# Shaping a minibinder against an IS200/IS605 transposase

The target was an IS200/IS605 family transposase from Candidatus Cloacimonadota: MPKHSLKICWFHIIWSTKNRIPFFQDKKKCVQVTKIIKNICLENNIYFKIGHINPEHIHILVDLPVDLTIKRMMQLIKGISSHTINESLMFKQKFSWARGYAAFSVSESQLDKVIHYIKNQDEHHRRMSFREEWELFCRKYLETVKTVKVATSSKIPPDESGG

The starting binder had 83 residues: EDEDLFLFLFMMFEFMPMLFYLGVENFEEIMEQMMEGFEEFEENGEDEFEIQFKYKNKKGGKQHIKFVFSTDDDGEELPDELQ

Co-folded model of the target and the binder:
């Protein structure tokens, strides 16, 4: 019988290392971790399309099977990879992922563009440090949020205590 | 201040160029929806929220996008079935 969805949705997923520690500066270790994640996906019927490991965060593009939630898939990927990384003694200190993740659905028509974006992560980040990009985004985004909150609060008469 | 806000802004930072790359024209509206979702997430004390929104691109097509943000502590333990 057909599932709730008429098509399988692709997800572009991002998560980071604990405290954004740049564990993945060594490209050899990036290759190893990518292989670990690919194997986890294979064993769980998750189709791994592409991934890119930055020093402190990871992008993957996967086809999520209908019998898994995003939450469950991420438990499998992050939990097993963290365990495997530590058992292999890949780093001198204990490796940990940061809690959480973000995921964005990708339509079939967008797939090639998203793949290209993920492939070019190294070139983008080489020209601008992650910290500079982060700070620029935070300033710009927070200014946008403040403007929106002021307008939204004007529509809601109840007590407004946000800052 | 809040680790959840910092995490959310970091994740938004990594998605923002992709949204422009996809040809999104209603960027500010999407930002508003994501921040409203985050505010509800913080108020409710949940560890996950999901937003579905539509955007227009230059070709005039409407696209459905699902965004999920989670702060679940899912990276420290093996899944139960693998213990």
């Amino acid at each position: 019988m057909p599932k709730h969805s008429l098509k399988i949705c692709w997800f572009h997923i991002i998560w980071s290392t604990k405290n954004r520690i740049p564990f993945f500066q060594d490209k050899k270790k990036c290759v190893q971790v990518t292989k670990i994640i690919k194997n986890i996906c294979l064993e769980n019927n998750i189709y791994f399309k592409i991934g890119h490991i930055n020093p402190e965060h990871i992008h993957i593009l996967v086809d999520l099977p209908v019998d898994l939630t995003i939450k469950r898939m991420m438990q499998l990927i992050k939990g097993i990879s963290s365990h495997t990384i530590n058992e292999s003694l890949m780093f001198k200190q204990k490796f940990s992922w940061a809690r959480g993740y973000a995921a964005f659905s990708v339509s079939e028509s967008q797939l090639d563009k998203v793949i290209h974006y993920i492939k070019n992560q190294d070139e983008h980040h080489r020209r601008m440090s992650f910290r500079e990009e982060w700070e620029l985004f935070c300033r710009k985004y927070l200014e946008t949020v403040k403007t929106v909150k002021v307008a939204t609060s004007s529509k809601i008469p109840p007590d407004e205590s946000g800052g | 201040e809040d680790e959840d806000l910092f995490l959310f802004l970091f994740m938004m930072f990594e998605f923002m160029p992709m949204l422009f790359y996809l040809g999104v024209e209603n960027f500010e509206e999407i930002m508003e929806q994501m921040m409203e979702g985050f505010e509800e997430f913080e108020e409710n004390g949940e560890d996950e929220f999901e937003i579905q929104f539509k955007y227009k691109n230059k070709k005039g097509g409407k696209q459905h996008i699902k965004f999920v943000f989670s702060t679940d502590d899912d990276g420290e333990e093996l899944p139960d079935e693998l213990q």

The site centred on a target sheet carrying I14 and F104, bordered by helices. The binder's first helix lay across this hydrophobic surface, its second strand paired with target residues Y101 to S105, and its tail followed the target helix around I80.

All structures and effects described here were computed, and remain plausible but unverified predictions. Each design was made from the best binder so far, the template, and its substitutions were carried forward only if it improved on that template.

## 1. Positions 21, 70 and 76

With Y to Q at position 21, S to L at 70 and E to W at 76, what happened to predicted binding was that it went down. Binder Q21 lost target H116, and binder W76 exchanged a hydrogen bond to target S96 for a backbone bond to S82. Binder L70 reached target K71, which lost its salt bridge to binder D72. Any of these losses may have mattered.

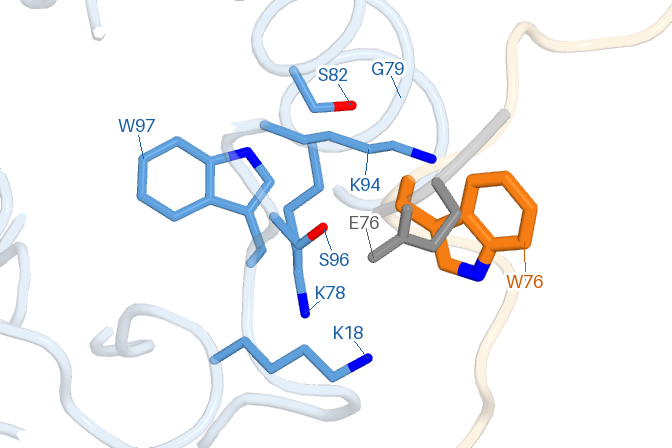
E to W at position 76 near target S82 and S96, with the old side chain gray, the new one orange and target residues blue. Only one of the repeated predictions is pictured each time, with dashes for its possible hydrogen bonds; the description keeps to bonds found in a majority of the models.

## 2. Position 15

Predicted affinity for the variant with F to V at position 15 stayed about the same. Valine gave up target H12, A102 and A103 but kept I14 and F104, perhaps enough hydrophobic contact to compensate.

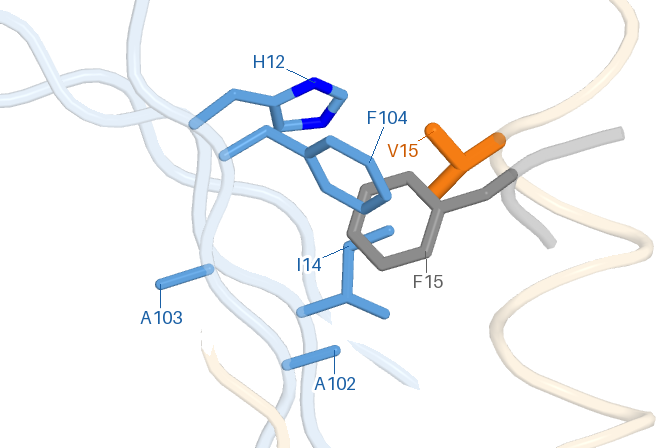
F to V at position 15, with target H12, I14 and F104.

## 3. Positions 12, 13 and 69

For M to D at position 12, F to L at 13 and F to W at 69, the takeaway was that modelled binding deteriorated. The binder shifted: its D12 formed a salt bridge with target R20, and position 13 left target F130 and W134 for I14 and W15. Binder D4 lost its bridge to target R99, so the new contacts apparently came at a price.

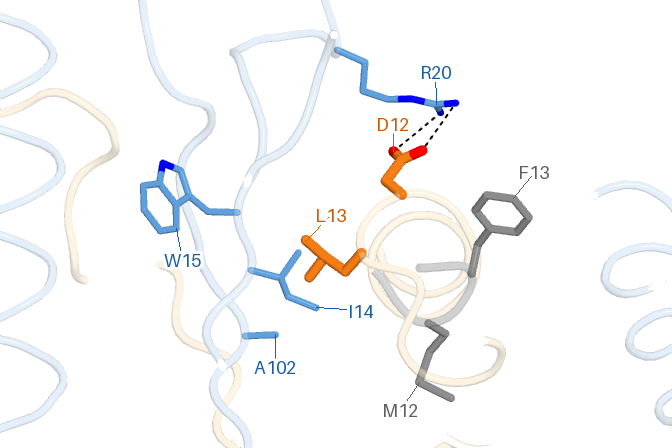
F to L at position 13 and M to D at 12 near target I14, W15 and R20, with the old binder overlaid on the new pose.

## 4. Positions 9, 64 and 76

Introduced together, L to V at position 9, H to Y at 64 and E to D at 76 were roughly neutral for predicted binding. Binder V9 still met target W134, binder Y64 made no lasting contact, and binder D76 hydrogen-bonded to target S82 as well as S96.

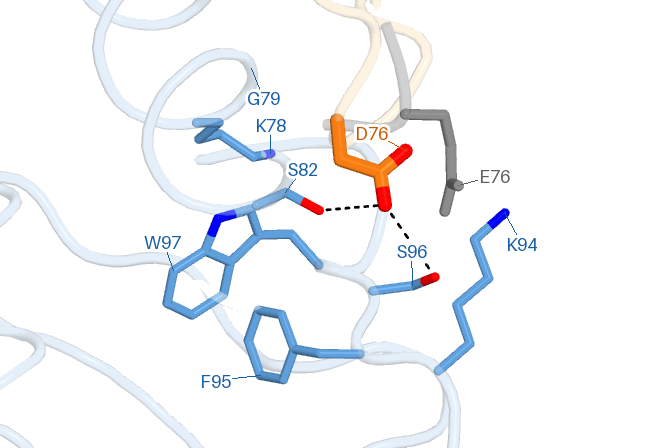
E to D at position 76, with target S82 and S96.

## 5. Positions 3, 35 and 68

After E to Y at position 3, M to F at 35 and V to F at 68, computed affinity held. The new rings rested against target R99, Y141 and I70 respectively. Position 68 kept its strand pairing, which uses backbone atoms.

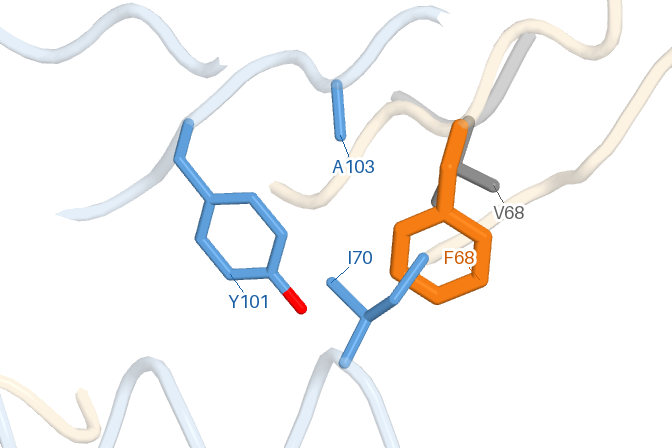
V to F at position 68, with target I70, Y101 and A103.

## 6. Positions 11, 67 and 81

With M to I at position 11, F to K at 67 and E to Y at 81, the binder was expected to bind far less tightly. It could not be placed reliably, leaving no new contacts to interpret. Binder F67 had covered target A102 and F104, and burying a charge there may have been costly, although the other substitutions could share the blame.

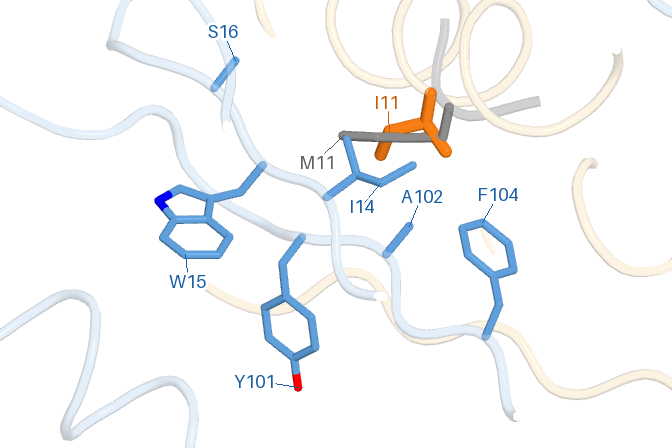
M to I at position 11, with target I14, Y101 and A102.

## 7. Positions 66, 76 and 77

Given K to Y at position 66, E to P at 76 and E to S at 77, predicted binding stayed put. Binder Y66 preserved the contacts with target F11 and S105. In the tail, P76 made a backbone hydrogen bond to target S82, while position 77 still only grazed target G79.

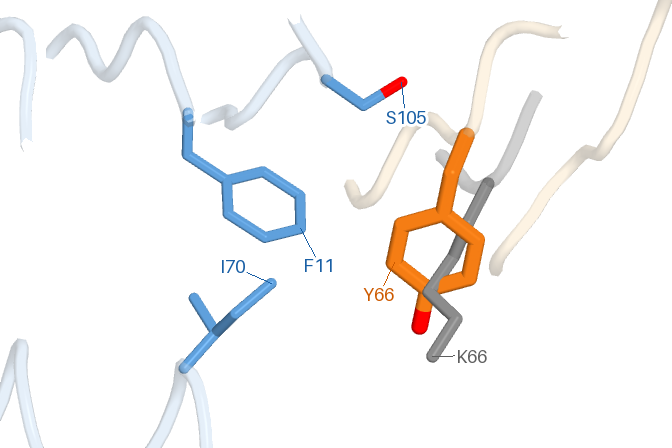
K to Y at position 66, with target F11 and S105.

## 8. Position 66

Predicted affinity with K to H at position 66 was essentially unchanged. Histidine lost target F11 but retained the backbone bonds to target S105, suggesting that the main chain mattered most here.

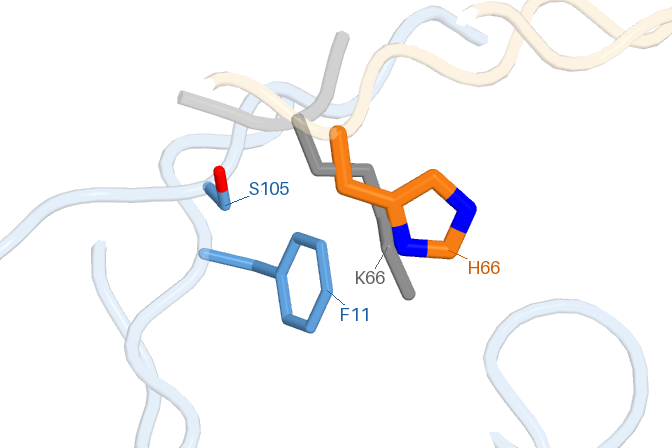
K to H at position 66, with target F11 and S105.

## 9. Position 14

The takeaway for E to D at position 14 was that modelled binding held steady. The shorter acid kept its hydrogen bond to target H57 and lost the one to H59, which therefore seemed dispensable.

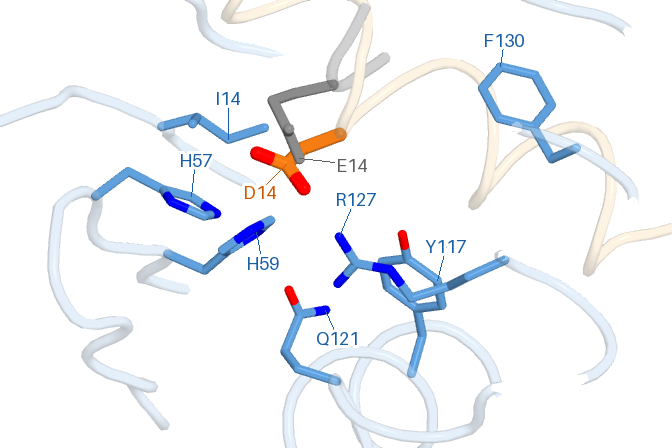
E to D at position 14, with target I14, H57 and H59.

## 10. Positions 13, 28 and 68

In this binder, F to L at position 13, E to D at 28 and V to L at 68 made a neutral change for predicted binding. Binder L13 kept target W134 but lost F130. Binder D28 gained a salt bridge to target K140, and binder L68 met target I70 and Y101, possibly offsetting that loss.

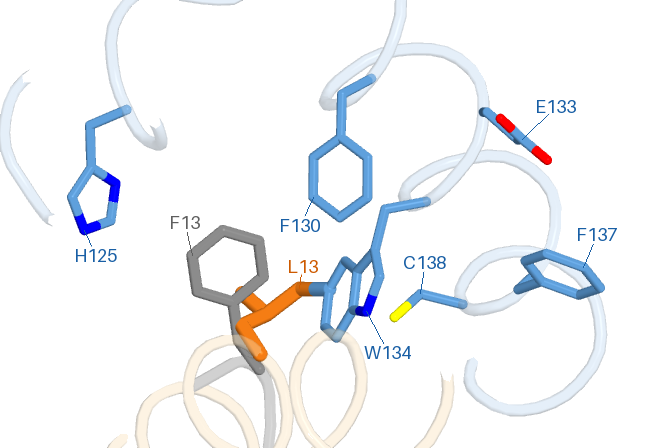
F to L at position 13, with target F130 and W134.

## 11. Positions 6, 65 and 68

As a result of F to K at position 6, I to A at 65 and V to I at 68, predicted affinity increased. Position 6 released target R20, the smaller A65 still touched target F104, and binder I68 reached target I70. Binder M16 and L22 also gained contacts with target F130 and V114 respectively, hinting at a better seated helix. No substitution could be credited alone, and all three entered the template.

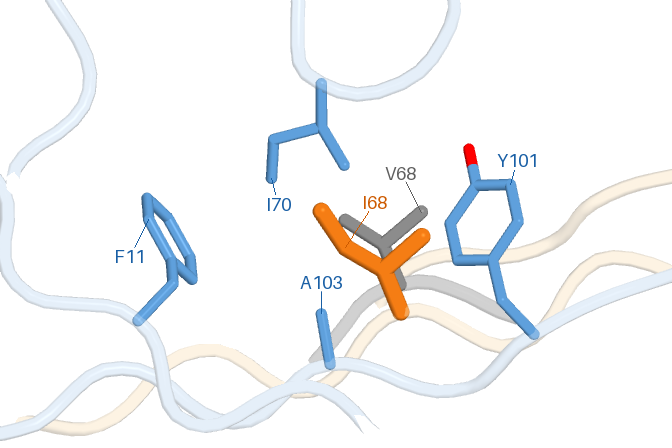
V to I at position 68, with target I70, Y101 and A103.

## 12. Positions 10, 15 and 76

With F to L at position 10, F to Y at 15 and E to L at 76, the binder was expected to bind more tightly. Binder Y15 kept the ring's packing and added hydrogen bonds to the target backbone at H12, A102 and F104. Tyrosine can suit such a site, where polar backbone groups line a hydrophobic surface.

Binder L76 traded a salt bridge with target K18 for packing against W97 and R99, while binder L10 retained only target R20. The gain may have been shared, and this design became the template.

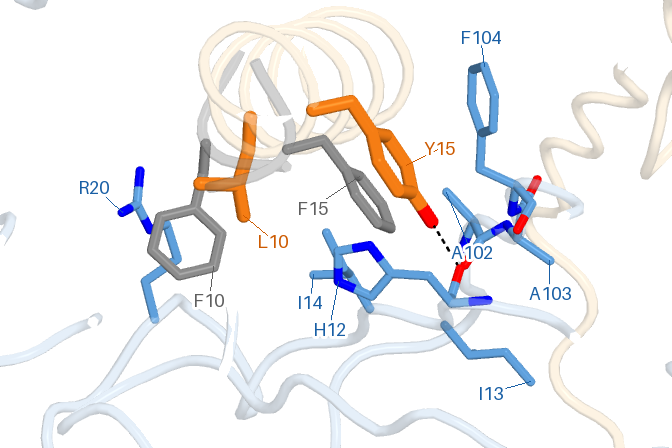
F to Y at position 15 and F to L at 10, with target H12, R20, A102 and F104.

## 13. Positions 65, 66 and 81

What happened with A to L at position 65, K to R at 66 and E to N at 81 was that predicted binding went down. Binder N81 replaced the salt bridge to target R72 with a hydrogen bond, and binder L65 put more bulk against target F104. Either could have hurt. Binder R66 lost target F11, but design 8 had tolerated that loss.

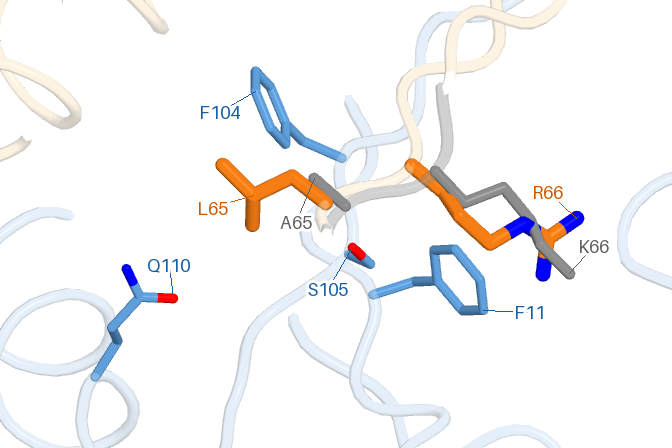
K to R at position 66 and A to L at 65, with target F11, F104 and S105.

## 14. Position 17

Predicted affinity for the variant with P to K at position 17 went up. Proline had touched target H124, whereas lysine lay against target Y117 and formed a salt bridge with E133. Both the charge pairing and the removal of a proline from a helix plausibly helped. The substitution joined the template.

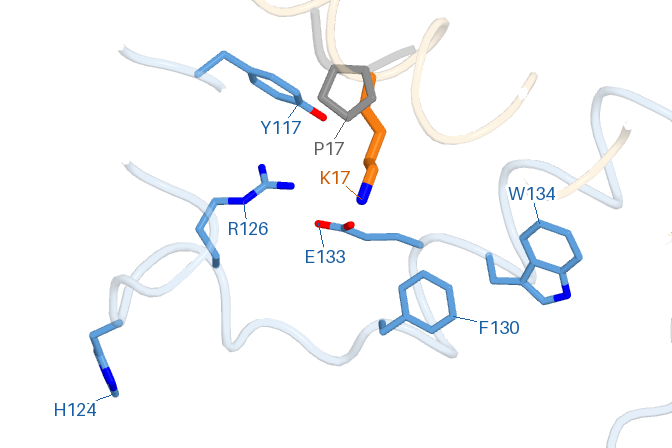
P to K at position 17, with target Y117, H124 and E133.

## 15. Position 79

For P to E at position 79, computed binding held steady. Glutamate gave up proline's contacts with target Q75 and G79, but neighbouring binder L78 picked up G79, perhaps compensating.

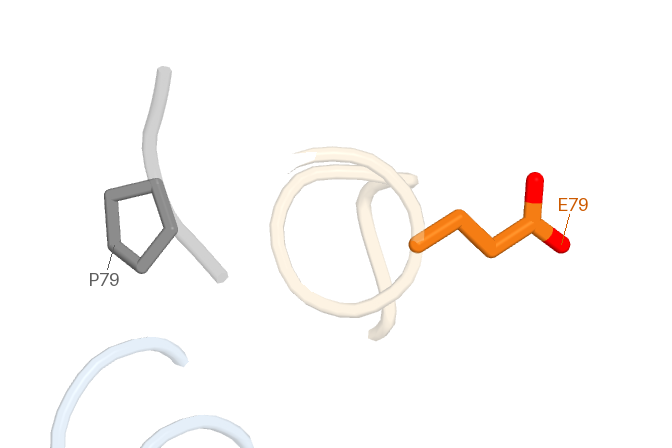
P to E at position 79, with the old binder overlaid on the new pose and no target residue near enough to draw.

## 16. Positions 12, 18 and 28

Introduced together, M to I at position 12, M to R at 18 and E to P at 28 were a large setback for predicted binding. Binder M18 had nestled among target H12, F104, V114 and Y117, of which arginine kept only Y117. The binder moved, taking position 12 from target F137 and Y141 onto the sheet. A charge in a largely hydrophobic pocket was a plausible cause, though proline might also have disturbed the binder's second helix.

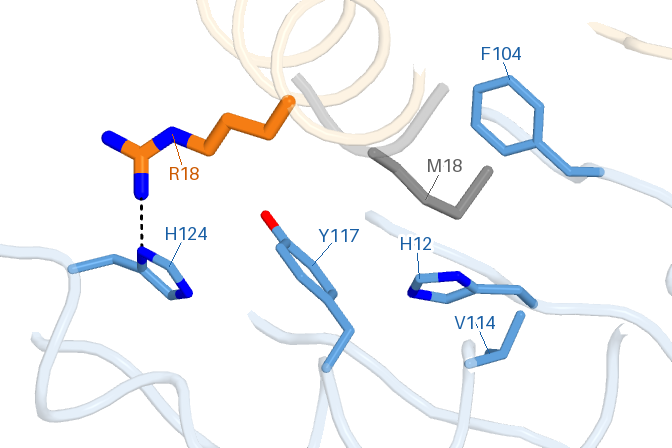
M to R at position 18, with target H12, F104, V114 and Y117.

## 17. Positions 6, 10 and 16

After K to I at position 6, L to F at 10 and M to L at 16, predicted affinity held. Binder I6 removed a positive charge near target R20, and binder F10 regained target H57, but binder L16 lost target F137. These effects may have cancelled.

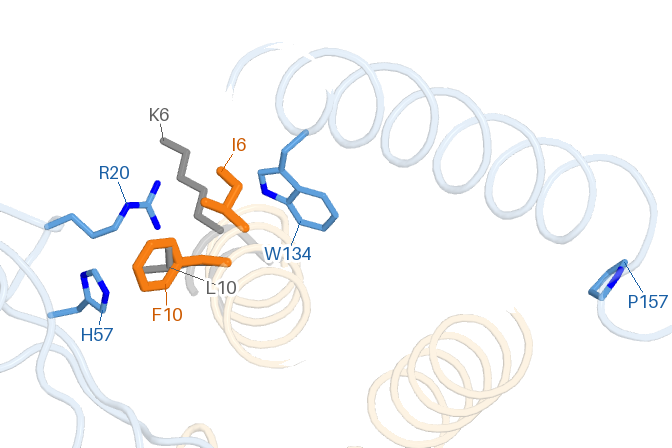
L to F at position 10 and K to I at 6, with target R20 and H57.

## What the target wants from a binder

The best binder was design 14, predicted to bind far better than the start, with a confidently modelled interface. It carried the new residues K6, L10, Y15, K17, A65, I68 and L76.

Its sequence was: EDEDLKLFLLMMFEYMKMLFYLGVENFEEIMEQMMEGFEEFEENGEDEFEIQFKYKNKKGGKQHAKFIFSTDDDGLELPDELQ

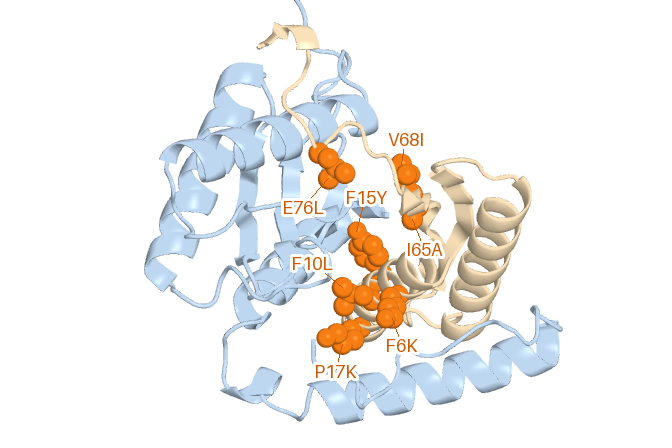
The final complex, with the target pale blue, the binder pale orange and side chains that differ from the start as orange spheres.

The predictions favored hydrophobic binder residues at 11, 18 and 67 over the target sheet, and at 12 and 13 against the target helix bearing F137. Polar groups fitted where they had partners: tyrosine at 15 beside the target backbone, lysine at 17 facing target E133, and an acid at 81 facing target R72. Binder positions 66, 68 and 70 supplied backbone pairing, with varied side chains tolerated at 66 and 68, while alanine sufficed at 65.

The predictions argued against new charges at binder positions 12, 18 and 67, although each was tried only alongside other substitutions. Overall, they favored keeping the hydrophobic centre and paired strand intact while adding well-matched polar contacts.